The target is a VOC domain-containing protein from Actinomycetes. Its site is a patch of strands with exposed hydrophobic side chains, bordered by loops and charged helical residues. The binder is an antibody Fv, with heavy (HC) and light (LC) chains each numbered sequentially. All structures, and all verdicts on whether a mutation strengthens, weakens or maintains binding, are computed rather than measured.

Target sequence: MDIKLSQCFIAVDDHEAALGFYRDALGLEVRNDVGFEGMRWVTLGSPTQPEVEVVLEPPVADPGATDADRQAAAELLAKGLLRAVNFRTADCDATFEQIRASGADVLQEPMDQPYGVRDCAFRDPAGNMVRFAQPRK

Starting design: VH: QVQLVQSGAEVKKPGASVKVSCKGSGYTLPLLLYHWVRQAPGQRLEWIGEILAKYRKARYNQKFKGRVTLTVDISASTAYMELSSLRSEDTAVYYCARGGLLEPDSEIWGQGTLVTVSS VL: DVVMTQSPLSLPVTPGEPASISCRSSQSLVNKEGFNYLNWYLQKPGQSPQLLIYGASNRASGVPDRFSGSGSGTDFTLKISRVEAEDVGVYYCMQSLELPYTFGQGTKVEIK

Modelled complex:
């Protein structure tokens, strides 16, 4: 079986704020920016990883969703209970300081983990956890 | 790479309606769009409208609003364009195109359907 | 409506030589994030249009690397580094920033 990851989706409630984090602080490039009926999807990717994309999506886009579903999703998102995204970095400490300087919400300062990485974590403007891991050896 | 098959050519009188079908191979992108574009003889391409399949929600070129209806049958992987109150200036080749809203590289076109409006 | 203007409208070319097509929009097609809502299409004789370039500069799958797109805002260029016989047809730019989406007049490329 030869499968490859091409896109992952992360829910955001304010695409402008999210781009301040993902494009401006993280340096991801916008590869697509589309909308339909008040909803917006922004596709981002690393300049050095053309084959993989992260899509900033509305929290609930399914047309079958109720208002109660939308409210529940919004609450879970704000609590950071939906999804997390992990990035690899060559230098966790430098990555941390650059992102911290943007004013991003710090969840975890750089630390060495017993499973062989040095990592840190931030909360994006929507409430998602975003982790940066430097492999050790 | 032509995977969309459109219904055959139509000859219509002014005031009639036409419904063009556009059938694709089955695959389900979550944000699949069908676009409709026409080309009158010797003219540039003209965008008619689009429909987001899963939402069954369409957006139209206002030039055609009130005369065009876009629909989709998701289980049949088929989109439809119905144009009413036909006029001679509606004589054109009508194309459908399909692609993912998030996958611009996935865009494919149908072969075109000639609609001739003459009295 | 956003008006799309192509230049030239007719482009006779010699095989093996470069070709360049200009497209200008009546308003800026770039958003705050730097994305350009500009596509290029080729319609070969007797065929339906096919996507060549999206987002001003991204080649669609299967499009040869002799095709490249550039530009931002209101001025865009499609280049063919070495024209081949199968490249003949009418080239269109299209904006997808605002409804209705609009196409240029087309540039007919033919072998001279």
């Amino acid at each position: 079986m030869d499968i490859k990851l091409s896109q992952c989706f992360i829910a955001v409630d304010d695409h402008e704020a999210a781009l301040g984090f993902y494009r401006d602080a993280l340096g991801l490039e916008v590869r697509n920016d589309v909308g339909f009926e008040g909803m917006r999807w922004v596709t981002l990717g690393s300049p050095t990883q053309p084959e993989v994309e992260v899509v900033l999506e509305p929290p609930v886009a399914d047309p079958g969703a109720t208002d109660a579903d939308r409210q529940a999703a919004a609450e879970l998102l704000a609590k950071g209970l939906l999804r997390a995204v992990n990035f690899r970095t060559a230098d966790c400490d430098a990555t941390f300081e650059q992102i911290r300087a943007s004013g991003a919400d710090v969840l975890q300062e750089p630390m060495d983990q017993p499973y062989g990485v040095r990592d840190c974590a931030f909360r994006d403007p929507a409430g998602n956890m975003v982790r940066f891991a430097q492999p050790r050896k | 790479q032509v995977q969309l098959v459109q219904s055959g050519a139509e000859v219509k009188k002014p005031g009639a309606s036409v419904k063009v079908s556009c059938k694709g191979s089955g695959y389900t992108l979550p944000l699949l769009l069908y676009h409709w574009v026409r080309q009158a003889p010797g003219q540039r391409l003209e965008w008619i409208g689009e429909i987001l399949a899963k939402y069954r929600k369409a957006r139209y070129n206002q030039k055609f609003k009130g005369r065009v209806t876009l629909t989709v049958d998701i289980s049949a992987s088929t989109a439809y364009m119905e144009l009413s109150s036909l006029r001679s200036e509606d004589t054109a080749v009508y194309y459908c195109a399909r692609g993912g809203l998030l996958e611009p590289d996935s865009e494919i076109w149908g072969q075109g359907t000639l609609v001739t409006v003459s009295s | 409506d956003v008006v799309m203007t192509q230049s030239p409208l007719s482009l006779p070319v010699t095989p093996g030589e470069p070709a360049s097509i200009s497209c200008r929009s009546s308003q800026s097609l770039v958003n705050k994030e730097g994305f350009n809502y500009l596509n290029w299409y080729l319609q070969k004789p007797g065929q339906s249009p096919q996507l060549l370039i999206y987002g001003a500069s991204n080649r669609a799958s299967g499009v040869p690397d002799r095709f490249s797109g550039s530009g931002s805002g209101t001025d865009f260029t499609l280049k063919i580094s070495r024209v081949e016989a199968e490249d003949v047809g009418v080239y269109y730019c299209m904006q997808s920033l605002e409804l209705p989406y609009t196409f240029g007049q087309g540039t007919k490329v033919e072998i001279k």

In the starting model, the HC surrounds target F36 and W41 and reaches the loop at target A61 to P63. The LC lies along target V30 to D33, beside target R23 and R40. Each trial modifies the working design, meaning the best variant so far, and is compared with it.

Trial 1 combines HC R59Y with LC K32Y. The arginine rests against target F36, while the lysine only grazes target E16 and R23. The pair is predicted to be very harmful and is dropped. No reliable binding pose emerges, so contacts cannot show which tyrosine is responsible.

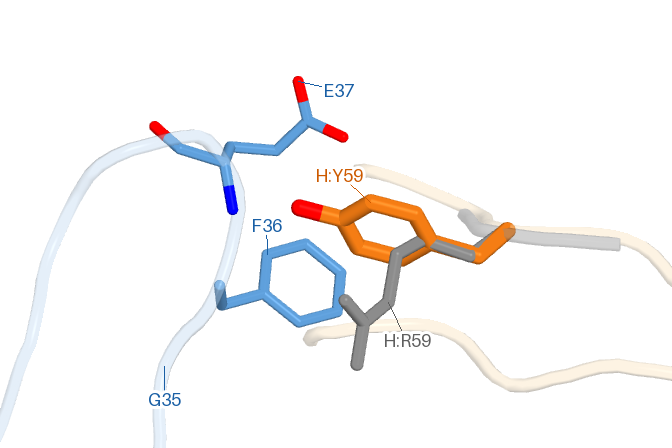
HC R59Y overlaid on the earlier pose near target G35, F36 and E37, with the old side chain gray, the new one orange and target residues blue. In every panel, a dashed line is a polar contact in that particular model; the text follows the consensus of the predictions, so the two can differ.

Trial 2 makes HC Y55I and LC F35K. The tyrosine contacts target M39 and P63 and hydrogen-bonds to the backbone of target A61; the phenylalanine covers target V30 to D33. This variant is far inferior by the score and cannot be placed with confidence. Removing an aromatic ring from both chains may cost too much contact surface.

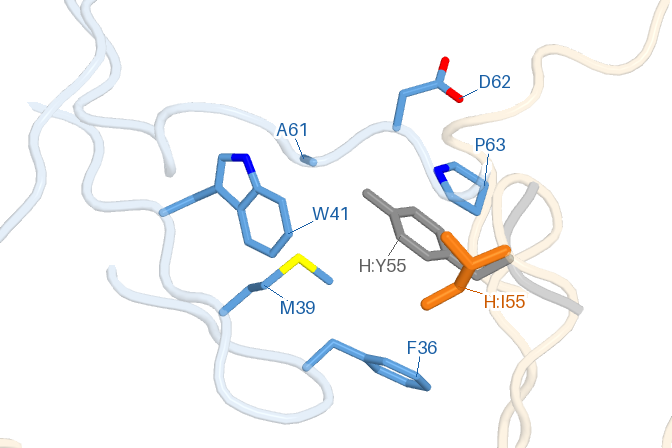
HC Y55I overlaid on the earlier pose, among target M39, A61 and P63.

Trial 3 tests LC K32R, where the lysine lies just within reach of target E16 and R23. The mutation is predicted to be harmless but brings no gain, so lysine stays. Arginine makes the same marginal contacts, as might be expected when charge is conserved at the rim of an interface.

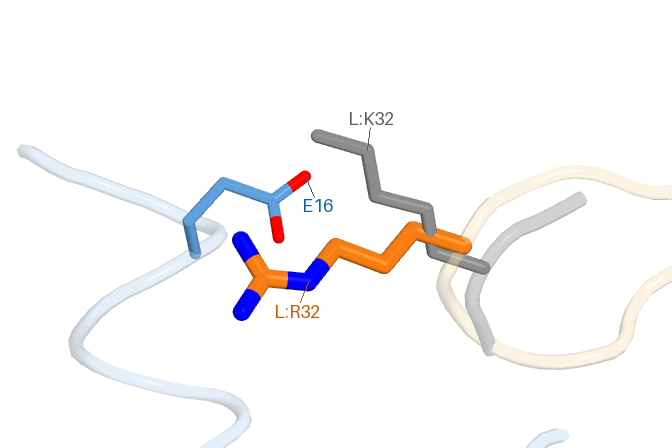
LC K32R beside target E16.

Trial 4 introduces HC L101D and HC L102I. Both leucines touch target W41, with the first also meeting target V34 and the second target F9. Together the mutations are expected to reduce affinity sharply, and the model finds no dependable pose. Burying a carboxylate on a hydrophobic patch is a likely cause, although the branching of isoleucine could also matter.

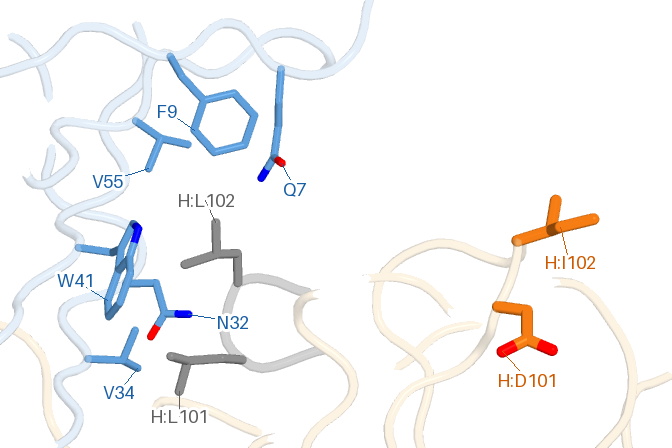
HC L101D and HC L102I overlaid on the earlier pose, near target F9, V34 and W41.

Trial 5, HC Y55R, replaces the tyrosine that meets target M39, A61 and P63. Predicted binding is about the same, and the working design stands. Arginine keeps the contacts with target M39 and P63 and forms a salt bridge to target E37. That gain may be offset by the lost backbone hydrogen bond and the nearby positive charge of target R70.

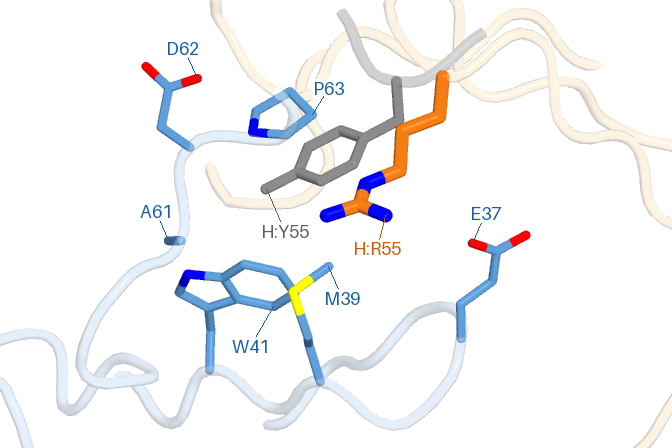
HC Y55R with target E37, M39 and P63.

Trial 6 pairs HC K54Y with HC L101F. The lysine forms a salt bridge to target D62 and touches target P63; the leucine sits on target V34 and W41. The combination is predicted to be neutral and is not kept. Phenylalanine extends to target G35 and F36, but the salt bridge disappears and HC L33 loses target F36, so gains and losses may cancel.

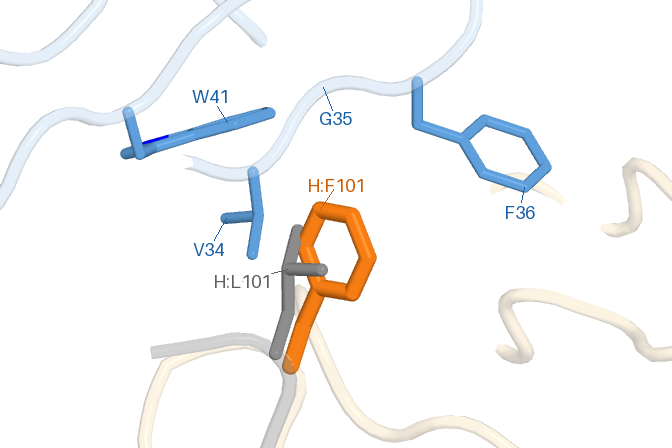
HC L101F against target V34, G35, F36 and W41.

Trial 7 makes HC K57N, at a lysine lying against target F36 and E37. The result is inferior by the score and has no trustworthy pose. Asparagine may be too short to replace the hydrocarbon stem of lysine, and it offers no positive charge to the neighboring glutamate.

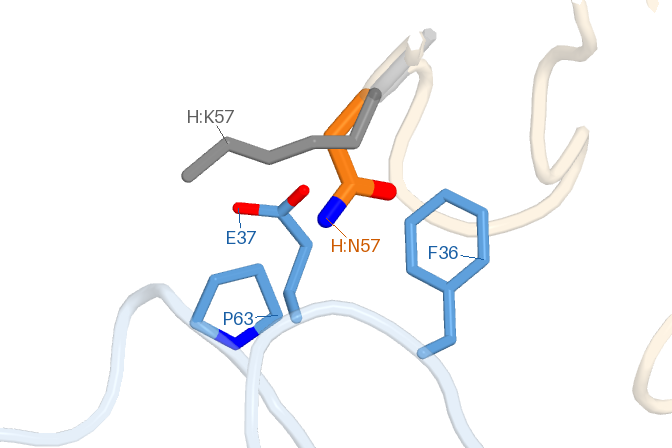
HC K57N near target F36, E37 and P63.

Trial 8, HC Y55W, again changes the tyrosine beside target M39, A61 and P63. It is expected to enhance affinity and enters the working design. Tryptophan gives up the backbone hydrogen bond but touches all three residues, plus target F36 and E37. Its larger ring probably fills the space between strand and loop more completely.

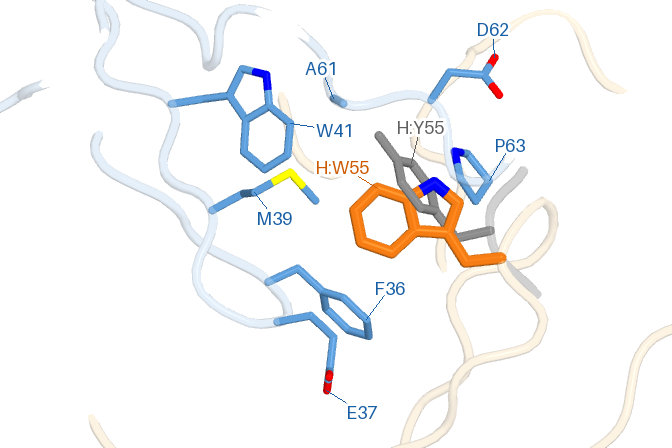
HC Y55W among target F36, E37, M39, A61 and P63.

Trial 9 combines HC K54H, at the salt bridge to target D62, with LC F35K, at the ring covering target V30 to D33. The pair is predicted to be harmless, though not helpful, and is set aside. Histidine merely brushes target P63. The new lysine contacts target V30 and R31 and hydrogen-bonds to the backbone of the former, while LC E33 shifts its salt bridge from target R40 to R23. This tolerance points toward HC Y55I as the problem in trial 2, although the backgrounds differ.

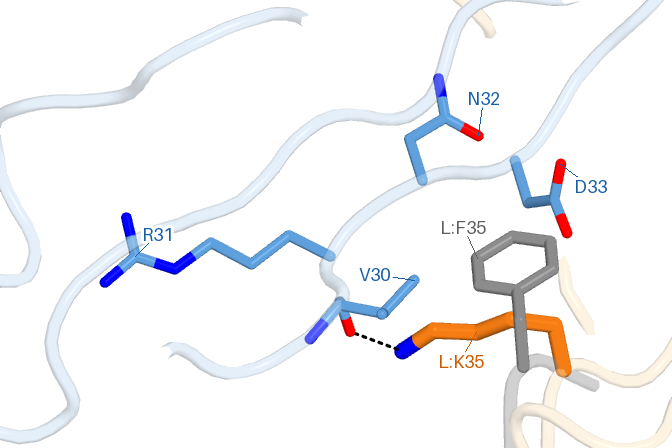
LC F35K along target V30 to D33.

Trial 10 makes HC L33F and HC R59W, at two residues that flank target F36. A large drop in affinity is predicted, with no credible pose. Two bulkier rings may overcrowd the space around the target phenylalanine, but their effects cannot be separated.

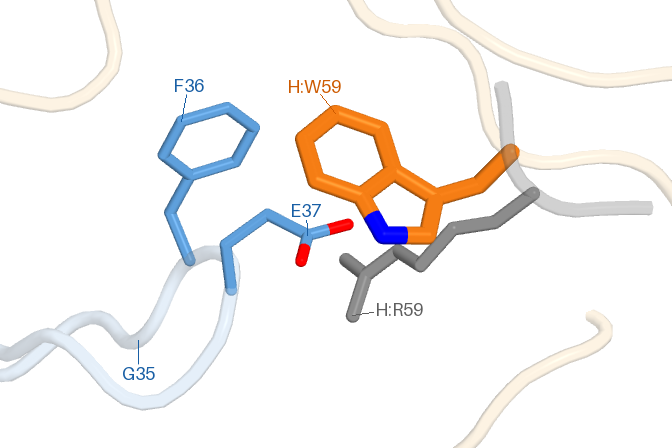
HC R59W beside target G35, F36 and E37.

Trial 11 tests HC L52Y and HC L102M. The first leucine touches target F36, the second target F9 and W41. By the score, this variant is inferior to the working design. Both new residues keep those partners, and the variant gains a backbone hydrogen bond from HC M102 to target Q7 and a salt bridge from HC K57 to target E37. However, HC L33 and HC R59 lose target F36, and HC W55 loses target M39. The disturbed packing appears to outweigh the polar gains.

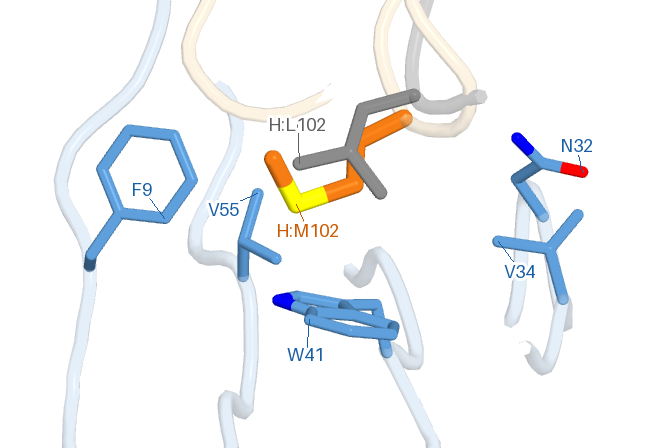
HC L102M near target F9, V34 and W41.

Trial 12 joins HC L101Y to LC N31Y. The leucine contacts target V34 and W41, and the asparagine hydrogen-bonds to target D33. These mutations are predicted to be harmful. HC Y101 gains hydrogen bonds to target N32 and G35 and reaches target F36, but it leaves target W41, while HC L33 and HC W55 lose target F36. LC Y31 lacks the asparagine's hydrogen bond. Either disruption could explain the decline.

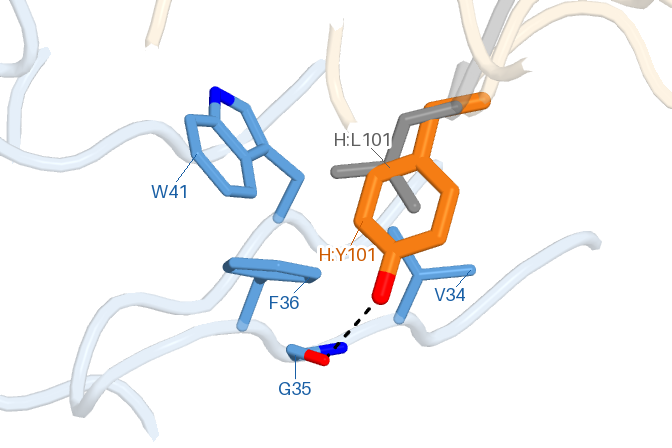
HC L101Y with target V34, G35, F36 and W41.

Trial 13 makes HC R59H and LC E33D. The arginine touches target F36. The glutamate contacts target L19 and R23 and pairs with target R40, but lies near the acidic target E16 and D33. The variant is superior by the score, and both mutations are carried forward. Histidine retains target F36 and adds a hydrogen bond to target E37, while the shorter aspartate keeps the salt bridge and avoids target E16. The benefit could come from either or both.

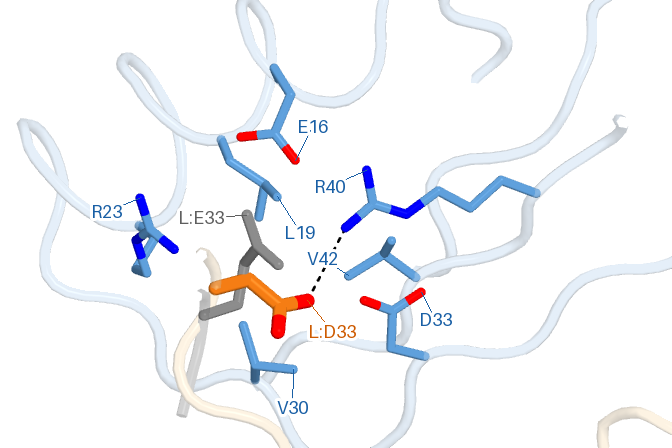
LC E33D among target E16, R23, D33 and R40.

Trial 14 introduces LC K32S and LC F35L. In the working design, the lysine makes a backbone hydrogen bond to target R23, and the phenylalanine spans target V30 to D33. The pair is expected to reduce affinity greatly and is discarded. With no reliable pose, the contacts leave the size of this loss unexplained.

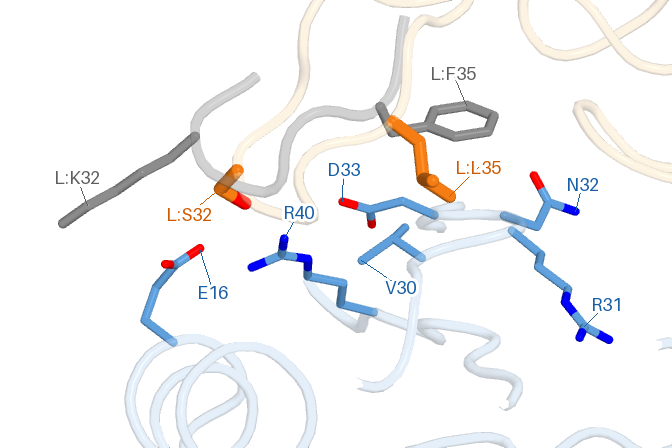
LC K32S and LC F35L overlaid on the earlier pose, near target E16 and V30 to D33.

Trial 15 combines HC K57W with LC D33Q. The lysine lies on target F36 and E37, and the aspartate pairs with target R40. The change is predicted to be harmful. The new tryptophan also reaches target M39 and P63, but HC W55 loses target F36 and M39. Glutamine trades the salt bridge for hydrogen bonds to target E16 and R40, and LC Y37 loses its hydrogen bond to target D33. The cost could lie in either chain.

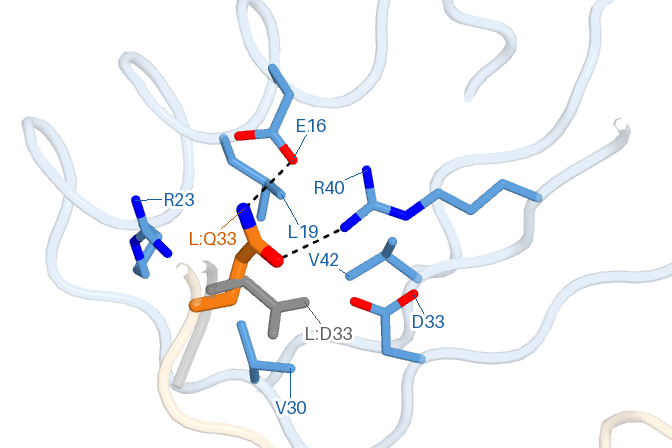
LC D33Q with target E16, R23 and R40.

Trial 16 applies HC K57W alone to the lysine on target F36 and E37. It is inferior by the score, so this mutation is unfavorable even without the glutamine. HC W57 again covers target F36, E37, M39 and P63 while HC W55 loses target F36 and M39, suggesting that the tryptophans compete for one surface.

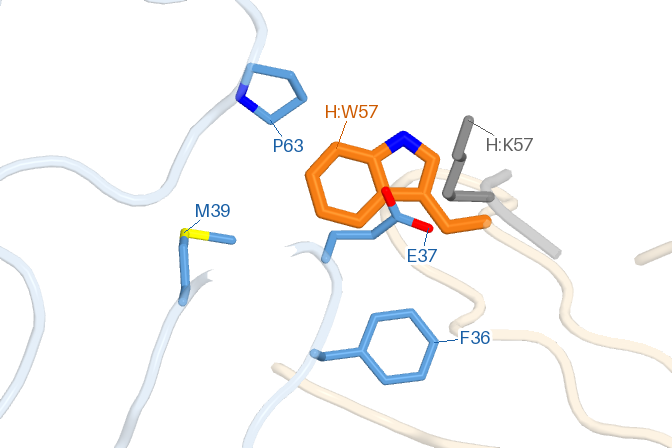
HC K57W against target F36, E37, M39 and P63.

Trial 17 makes LC D33E and LC F35L. The aspartate pairs with target R40 and touches target L19, R23, V30 and D33; the phenylalanine covers target V30 to D33. The combination is predicted to be helpful and becomes the working design. Glutamate now forms salt bridges to both target R23 and R40, leucine preserves the strand contacts, and HC W55 gains target W41. These gains seem to outweigh renewed proximity to target E16 and reduced contact between LC Y37 and target D33. The contrast with trial 14 suggests either that LC K32S is damaging or that LC L35 depends on the longer acid nearby.

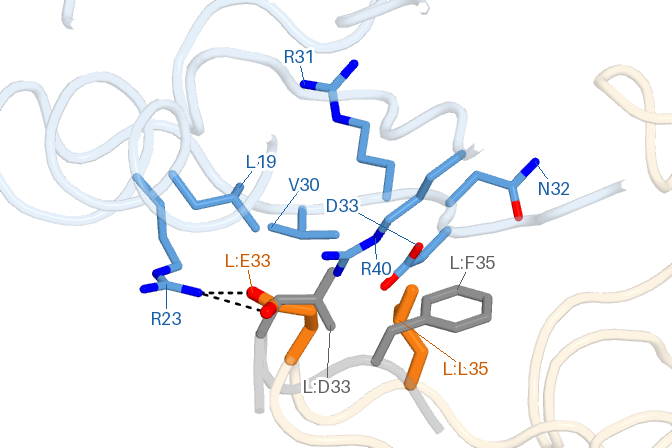
LC D33E and LC F35L with target R23, R40 and V30 to D33.

The best design overall is that of trial 17, which is far superior to the start by the score and has a confidently predicted interface. It carries HC Y55W, HC R59H and LC F35L, with LC position 33 back at glutamate.

Final design: VH: QVQLVQSGAEVKKPGASVKVSCKGSGYTLPLLLYHWVRQAPGQRLEWIGEILAKWRKAHYNQKFKGRVTLTVDISASTAYMELSSLRSEDTAVYYCARGGLLEPDSEIWGQGTLVTVSS VL: DVVMTQSPLSLPVTPGEPASISCRSSQSLVNKEGLNYLNWYLQKPGQSPQLLIYGASNRASGVPDRFSGSGSGTDFTLKISRVEAEDVGVYYCMQSLELPYTFGQGTKVEIK

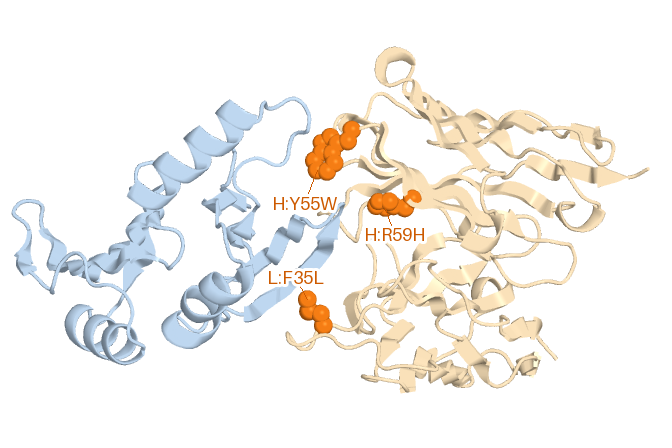
The whole final complex, with the target pale blue, the binder pale orange and side chains that differ from the start as orange spheres.

The predictions favor a closely fitted hydrophobic core around target F36 and W41, supplied by leucines at HC 31, 33, 52, 101 and 102 and a tryptophan at HC 55 that extends to target M39 and P63. Beside it, HC K57 and HC H59 each combine contact with target F36 and a polar bond to target E37. The salt bridge from HC K54 to target D62 appears more dispensable.

On the LC, the models favor an acid at position 33 facing target R23 and R40, hydrogen bonds from LC N31 and LC Y37 to target D33, and a hydrophobic side chain at position 35, best as leucine together with LC E33. Position 32 is safest left basic. The predictions argue against asparagine or tryptophan at HC 57 and, less directly because the mutations come in pairs, against charge in the leucine core or additional bulky rings around target F36. A larger side chain is most promising where it adds contact without displacing its neighbors.